Side-chain swaps in a minibinder against a phytanoyl-CoA dioxygenase family protein

The binder covered a patch of short helices, strands and loops on a bacterial phytanoyl-CoA dioxygenase family protein, where hydrophobic side chains lay among charged groups and exposed backbone. Every structure and binding outcome here came from computation, with nothing measured.

Target sequence: MLTYDQVQLFDRDGYVLVPDVFTPQEIEILVANVGGARTKKHEGNMPDAAGRSSKLSLWADIGDDVFGAVSASPRVVNNARILLREEVYHWHSKVMLKEPRVGGAWEWHQDYGYWYGDGCLYPRMISCMIALDAATRENGCLKVIPGSHLLGRFDHGRVGQQAGADQERVAAVAERLGVVYCEAPAGSALFFHGNTFHASEANLSDRPRRAYICCYNAFSNVPYGGHGHGRPEPIAVAPDDAILRFTTASEPTTAAR

Starting binder, 80 residues: MKSAREEKEEKAKEFKEKLKELIRKLENGEMSLEEVREEANRLVDEALADVPEVSLISLFMRLQEVKIEAIEEAEEKLKQ

Modelled complex:
Amino acid sequence: MLTYDQVQLFDRDGYVLVPDVFTPQEIEILVANVGGARTKKHEGNMPDAAGRSSKLSLWADIGDDVFGAVSASPRVVNNARILLREEVYHWHSKVMLKEPRVGGAWEWHQDYGYWYGDGCLYPRMISCMIALDAATRENGCLKVIPGSHLLGRFDHGRVGQQAGADQERVAAVAERLGVVYCEAPAGSALFFHGNTFHASEANLSDRPRRAYICCYNAFSNVPYGGHGHGRPEPIAVAPDDAILRFTTASEPTTAAR
Amino acid sequence: MKSAREEKEEKAKEFKEKLKELIRKLENGEMSLEEVREEANRLVDEALADVPEVSLISLFMRLQEVKIEAIEEAEEKLKQ
Repeated sequence: MLTYDQVQLFDRDGYVLVPDVFTPQEIEILVANVGGARTKKHEGNMPDAAGRSSKLSLWADIGDDVFGAVSASPRVVNNARILLREEVYHWHSKVMLKEPRVGGAWEWHQDYGYWYGDGCLYPRMISCMIALDAATRENGCLKVIPGSHLLGRFDHGRVGQQAGADQERVAAVAERLGVVYCEAPAGSALFFHGNTFHASEANLSDRPRRAYICCYNAFSNVPYGGHGHGRPEPIAVAPDDAILRFTTASEPTTAAR
Repeated sequence: MKSAREEKEEKAKEFKEKLKELIRKLENGEMSLEEVREEANRLVDEALADVPEVSLISLFMRLQEVKIEAIEEAEEKLKQ
């Protein structure tokens, strides 16, 4: 659970980075499943402005796989409730992959900049980004503008095959408020508000940068017109050890056992 | 007057029509599942390339839903 000081940091800055939320064993299990059936089924690509591949696998349900165990984890859901001071529901989750040397950037944006168009009236959303690999500037860690969650919503438009905020205005915000690179070891969780400006640079390293991102919406923020990506239902919080119930690989099945 | 939600659904319908040809090729053995997934992803990219008035991420998610549903339905038919 987040400490009082961590909650205060989030309120001030619009993000908080928490080390050691998931153990090396739990991360090993998640990584082993990144190339599995769920991620392959949902795989897509949103190239950056330079045409670099930026792979993601995205879904709106909490499934019965290891990724569902994370999205329903008390370490994520209970902290999302604390940070928003409200009951939340699952909006969507995604595996993000920046391949070595070629993985593309993600443009500056506010998540609310996307969901405003779908009928969300407030930026009352939380994302939890879990580092599956150690995240560094070189392999394209997230960068944020502290305090930017307190700004208004910027207009978002096309930047290549992605949507991003007005680049001139974002540059002005970054100049005044600064930019922080959220470097973190694997197993860290980065919580950020739906209105916090964030981006990431291309992966220039020889290592992948994989992340699992769970996104939640406040119950008071269900889109007008009745729908959104997730279903506004209470989350059945998983047991704290649910990830450990999965394996790093499928065991071969043979008739000779 | 069209809302952003109505435009998103119209584009999803256009994408679904283009997807029918790929699904037909999957069903008749002309393309493998891997080839269909790759081409369907290219069609998603095309649909997103010229979309100034709708949320790009929201449309991406909608098109992914349409793609997955169509492919799963075709796969189920092939099992029968």

The binder's third helix made most of the starting contacts. Each trial swapped binder residues in the baseline, meaning the best design up to that point.

Trial 1. With Arg5Lys, Asn41Gln, Ala49Ser and Ser58Ala engineered in, the target was predicted to find the binder an essentially unchanged partner. Ala58 in helix 3 lacked the hydroxyl that had hydrogen-bonded to target Asp118, while Lys5 settled against target His227 and Ser49 made a backbone hydrogen bond to target Arg158. Gains and losses may have cancelled. The baseline stayed.

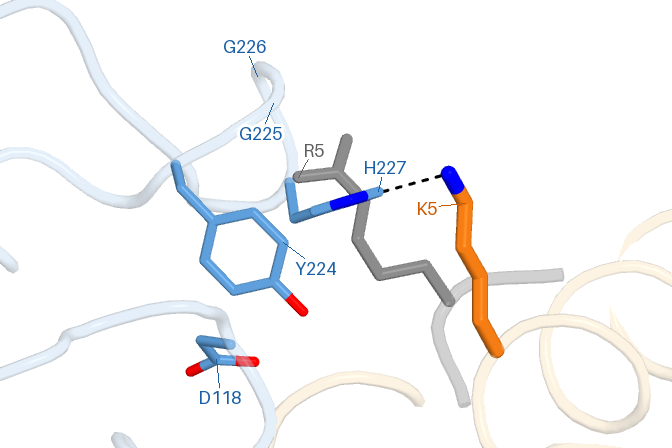
Arg5Lys near target Asp118, Tyr224 and His227, with the old side chain gray, the new one orange and target residues blue. These views use one predicted model apiece and draw its polar contacts as dashes; a bond that most other predictions lack is treated as absent in the text.

Trial 2. In the Met61Phe, Glu65Gln variant, the modelled interaction was strengthened. Met61, in helix 3, had rested against target Leu58, His92 and His229. In a shifted pose, Phe61 met target Leu58, Ala60 and His229. Position 65 made no lasting contact either way, so a rigid ring suiting this hydrophobic and aromatic patch was the likelier explanation, though it was not tested alone. Both swaps entered the baseline.

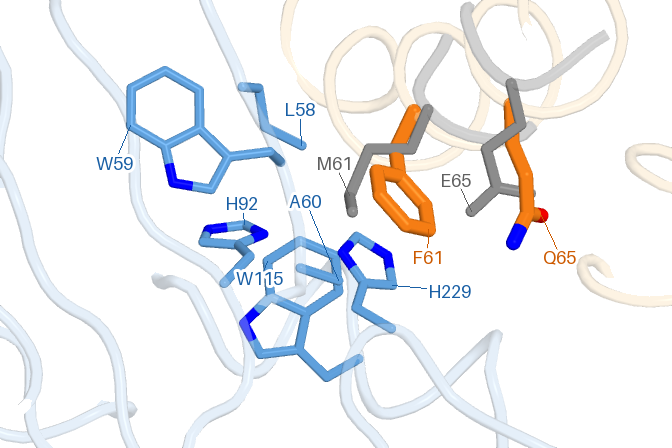
Met61Phe and Glu65Gln, with target Leu58, Ala60, His92 and His229.

Trial 3. Against the baseline, Lys25Arg, Val54Gly and Glu72Asp likely tied on predicted binding. Asp72 kept helix 3's salt bridge to target Lys41 despite its shorter reach. In the loop before that helix, Gly54 only grazed target His156, where valine had packed, and binder Glu53 gained contact with target Gly157. Position 25 stayed out of the interface. Nothing was carried forward.

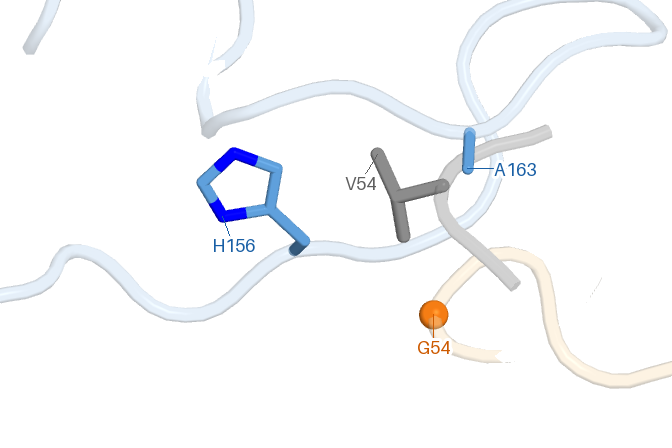
Val54Gly near target His156 and Ala163, with the old binder laid onto the new pose.

Trial 4. With Lys8Tyr, Val54Trp, Ser58His and Ile68Gln, predicted binding suffered badly, and no reliable docking emerged. Lys8 and Ser58 had both engaged target Asp118, Val54 had touched target His156, and Ile68 had lain against target Lys41 and His42. Lost charge pairing or crowding by the new rings could have been responsible. The set was dropped.

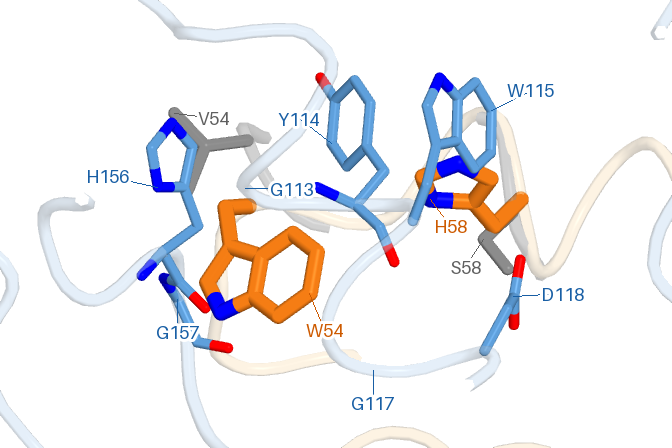
Val54Trp and Ser58His laid onto the earlier pose, near target Tyr114, Asp118 and His156.

Trial 5. Given Leu56Ile and Phe60Tyr, both in helix 3, the target was expected to find the binder a looser partner. Binder Leu56 had brushed target Met46, whereas Ile56 leaned on target Arg158 and Ala163. Tyr60 kept phenylalanine's contacts with target Gly44, Met46 and Leu56. Elsewhere, binder Arg5 and Gln64 lost hydrogen bonds to target backbone. Isoleucine's branching, less comfortable in a helix, may have contributed. Neither swap was kept.

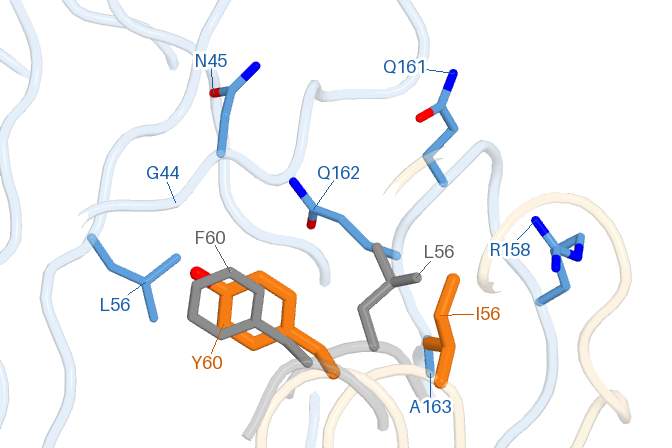
Phe60Tyr and Leu56Ile, with target Gly44, Leu56, Arg158 and Ala163.

Trial 6. In the Arg5Pro, Glu53Arg, Ser55Arg, Lys67Arg variant, the computed interaction was roughly preserved. Arg53 removed a like-charge pairing with target Glu107 and hydrogen-bonded to target Pro47's backbone, while Arg67 reached target Lys41's backbone. Pro5 surrendered arginine's bonds to target Tyr224 and Gly225, resting against target Gly117 and His227 instead. Position 55 stayed peripheral. The exchanges apparently balanced, and the baseline stood.

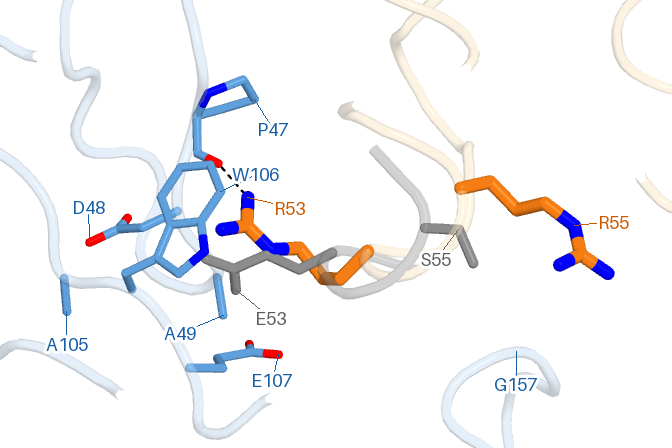
Glu53Arg and Ser55Arg, with target Pro47, Trp106 and Glu107.

Trial 7. Against the baseline, Asp45Glu, Val54Glu and Lys67Gln likely lost on predicted binding. Glu54 only skimmed target His156 and its surroundings, Gln67 lost lysine's light touch on target Glu43, and position 45 remained marginal. Since glycine had been tolerated at 54, a long charged side chain there seemed more suspect than the missing valine. Removing the positive charge at 67 could also have mattered. All were discarded.

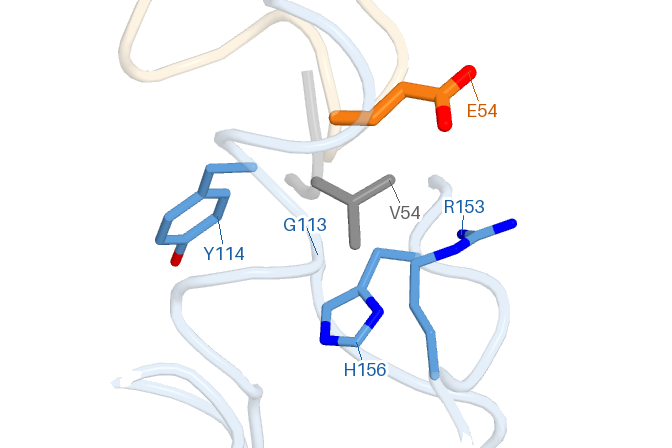
Val54Glu near target Tyr114, Arg153 and His156, with the old binder laid onto the new pose.

Trial 8. As for Arg5Lys with Leu56Lys, modelled binding suffered. The pose shifted, and Lys5 in helix 1 lost arginine's hydrogen bonds to the backbone of target Tyr224 and Gly225. Lys56 lay against target Met46, putting a charge beside a greasy side chain. Position 5 had changed in trials 1 and 6 without net cost, making Lys56 the stronger suspect. The baseline remained.

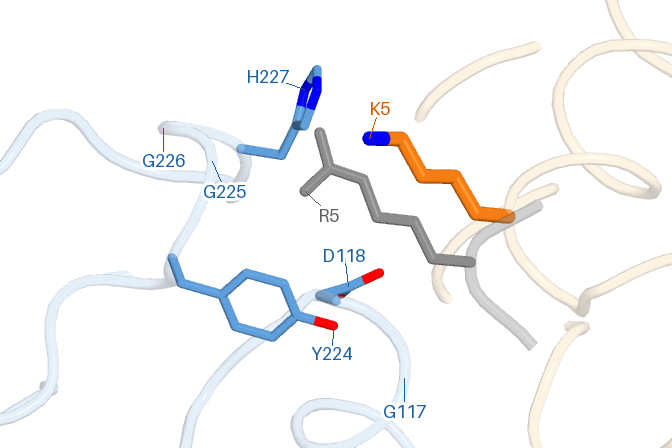
Arg5Lys, with target Asp118, Tyr224, Gly225 and His227.

Trial 9. With Asp45Phe, Val54Met and Ser55His built in, the target was predicted to find the binder a far looser partner, and the complex could not be placed reliably. Asp45 and Ser55 had only grazed target Asn45 and Tyr114, respectively, while Val54 had sat against target His156. Again a larger residue at 54 accompanied a loss, which suggested limited room without isolating the cause. None was retained.

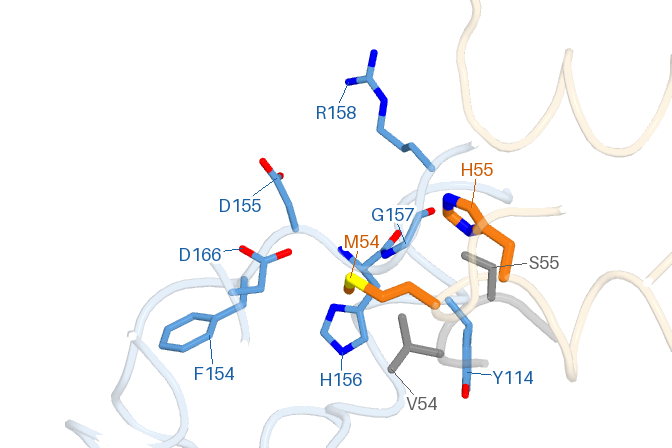
Val54Met and Ser55His laid onto the earlier pose, near target Tyr114, His156 and Arg158.

Trial 10. In the Glu34Asp, Ser55Asn, Phe60Tyr, Ile68Val variant, the predicted interaction was strengthened. The pose shifted, and Tyr60 hydrogen-bonded to target Asn45's backbone while lying against target Met46, Leu56 and Leu58. Binder Phe61 traded target Ala60 for His92 and Trp115. Val68 kept isoleucine's contacts, and positions 34 and 55 had no stable partners. Tyr60 had also appeared in trial 5's loss, so any benefit probably depended on context. All four joined the baseline.

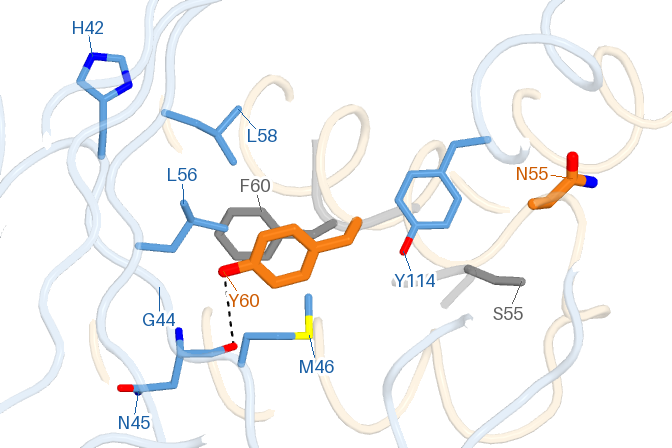
Phe60Tyr and Ser55Asn, with target Asn45, Met46, Leu56, Leu58 and Tyr114.

Trial 11. Against the baseline, Arg37Glu, Tyr60Asn, Phe61Arg and Glu75Asp likely lost heavily on predicted binding, yielding no trustworthy complex. Both aromatic rings that had covered target Leu58 and its neighbours became polar side chains, plausibly dismantling the hydrophobic centre. Helix 2's Arg37, which had touched target Lys41, also reversed charge, while Glu75 had held no contact. The variant was set aside.

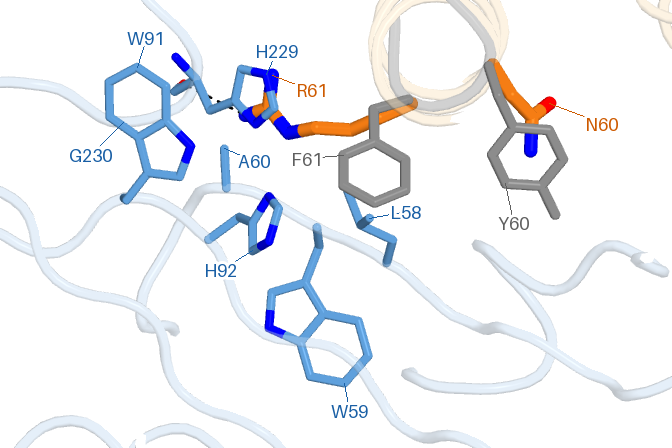
Phe61Arg and Tyr60Asn, with target Leu58, Ala60, His92 and His229.

Trial 12. On Glu53Gln, Phe61Leu and Gln64Arg, computed binding suffered sharply. Leu61 still reached target Leu58, Trp115 and His229 but missed His92, and binder Tyr60 lost its bond to target Asn45. New contacts from Gln53 to target Gly157 and Arg158, and from Arg64 to target His42's backbone, did not compensate. Leucine perhaps filled the site less well than a flat ring. The baseline held.

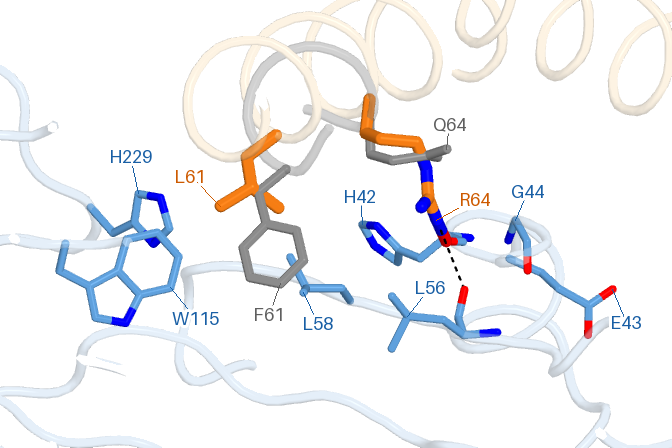
Phe61Leu and Gln64Arg, with target His42, Leu58, Trp115 and His229.

Trial 13. Once Leu33Trp, Glu53Arg and Leu56Phe were introduced, the target was expected to find the binder a much looser partner. Binder Leu56 had nestled against target Arg158 and Gln162, but Phe56 met target Met46 instead, and binder Leu48 lost its backbone bond to Arg158. Trp33 stayed off the target, and Arg53, tolerated in trial 6, hardly reached it. The bulkier ring at 56 may have disturbed the fit. These swaps were rejected.

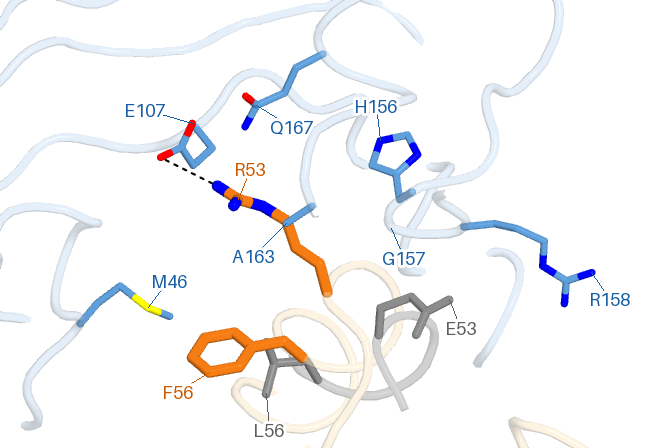
Leu56Phe and Glu53Arg, with target Met46, Gly157, Arg158 and Ala163.

Trial 14. In the Leu48Ile, Glu72Arg variant, the modelled interaction was greatly weakened. Ile48, in helix 2, retained the backbone bond to target Arg158. Arg72 lost both the packing and the salt bridge that glutamate had made with target Lys41. Charge reversal opposite a lysine was the likelier cause, consistent with aspartate having been tolerated there. Neither swap went forward.

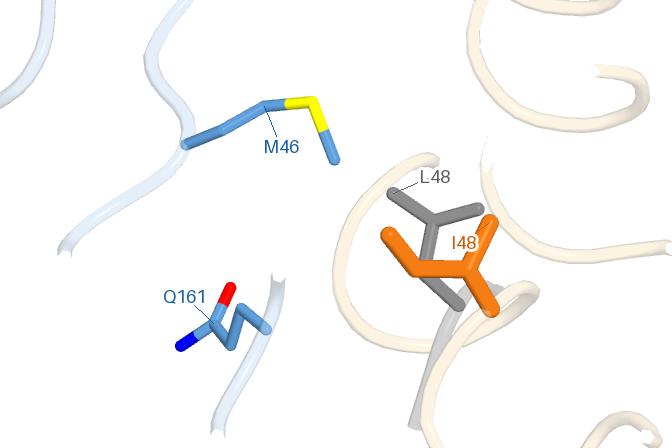
Leu48Ile, with target Met46 and Gln161.

Trial 15. Against the baseline, Lys67Leu and Lys79Gly likely lost by a wide margin in predicted binding. Leucine's side chain could not replace Lys67's hydrogen bond to target Glu43's backbone, and binder Phe61 slid from target His92 and Trp115 toward Trp59 and Ala60. Position 79 made no contact, though glycine can destabilise a helix. That bond had vanished in trials 1 and 2 without evident harm, so it hardly explained the whole drop. The baseline was unchanged.

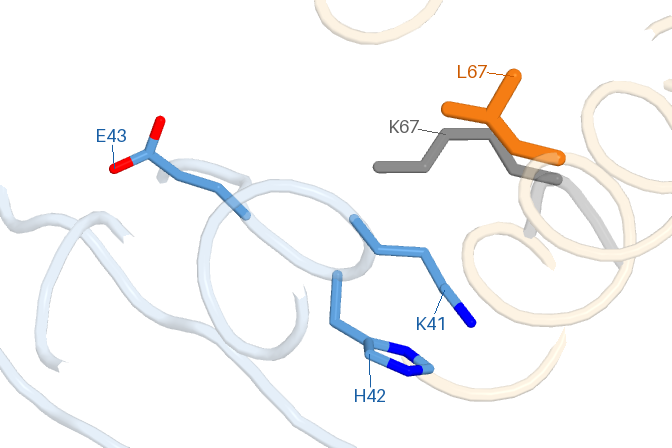
Lys67Leu, with target Lys41, His42 and Glu43.

Trial 16. With Met1Gly, Val54Pro and Ile57Met, predicted binding improved. Met57, in helix 3, kept isoleucine's contacts with target Met46 and Tyr114 and extended to target Ala163, as did binder Glu53. Pro54 brushed target Tyr116 and Gly117, and position 1 stayed clear. Binder Lys8 exchanged its salt bridge with target Asp118 for a bond to Gly117's backbone, and Tyr60 lost its hydrogen bond. Methionine's reach or a stiffer loop may have helped. All three entered the baseline.

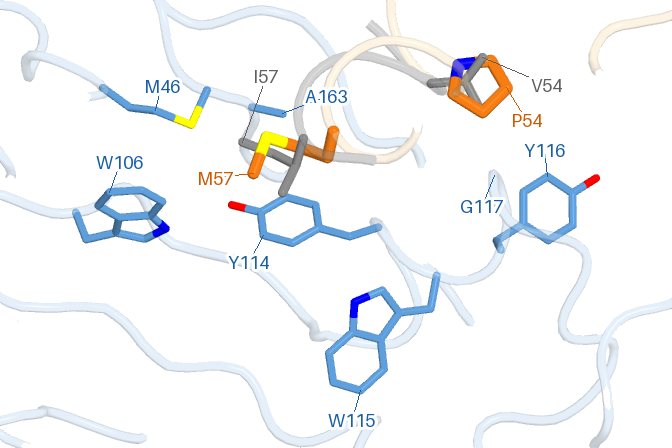
Ile57Met and Val54Pro, with target Met46, Tyr114, Tyr116, Gly117 and Ala163.

Trial 17. With Asp34Leu, Phe61Tyr and Glu72Ala engineered in, the target was predicted to find the binder a far looser partner. Tyr61 traded target Ala60 for His92 and hydrogen-bonded to target Lys94, but binder Met57 left target Met46. Ala72 lost all hold on target Lys41, and position 34 remained uninvolved. The missing salt bridge echoed trial 14, although the added hydroxyl could have shared the blame. None was kept.

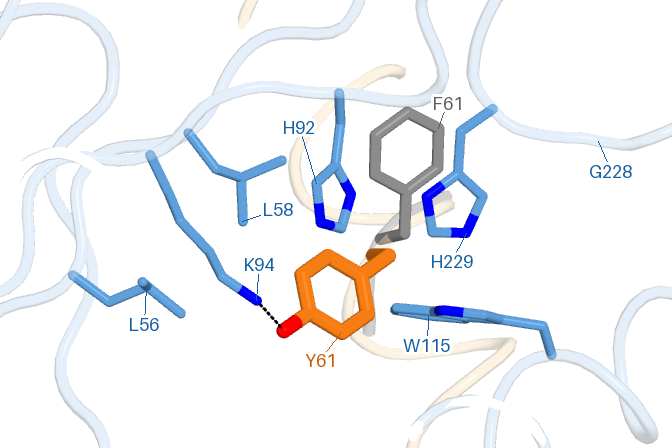
Phe61Tyr, with target Leu58, His92, Lys94 and His229.

The best design came from trial 16 and carried Met1Gly, Glu34Asp, Val54Pro, Ser55Asn, Ile57Met, Phe60Tyr, Met61Phe, Glu65Gln and Ile68Val. It was predicted to bind far better than the start, with a confidently modelled interface.

Final sequence: GKSAREEKEEKAKEFKEKLKELIRKLENGEMSLDEVREEANRLVDEALADVPEPNLMSLYFRLQQVKVEAIEEAEEKLKQ

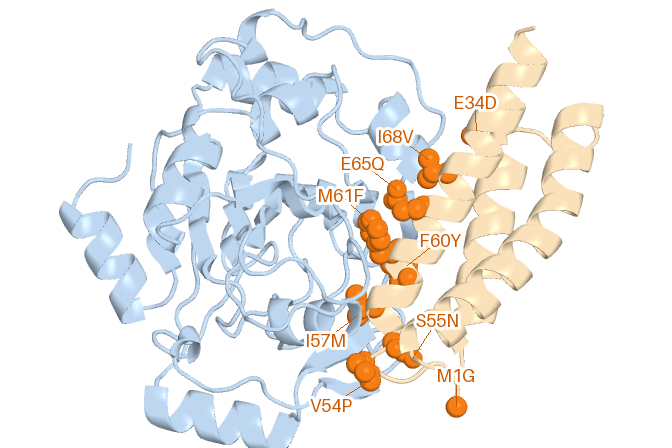
The final complex, with the target pale blue, the binder pale orange and side chains differing from the start as orange spheres.

For this target, the predictions favored a hydrophobic face on binder helix 3: leucine at 56 against target Arg158, methionine at 57 against target Met46, Tyr114 and Ala163, an aromatic ring at 60 over target Met46 and Leu56, and phenylalanine at 61 against target Leu58 and His229. Around that centre they favored an acid at 72 for target Lys41, a compact hydrophobic residue at 68, a basic residue at 67 and a small one at 54. Target Arg158 also bonded to binder backbone at 48, 49 and 51, while binder Arg5, Lys8 and Ser58 supplied peripheral hydrogen bonds.

The predictions disfavored long or bulky side chains at 54, replacing binder Leu56 or Phe61, and removing the charge at 67 or 72. Since every trial combined swaps, these preferences remained inferences from recurring patterns.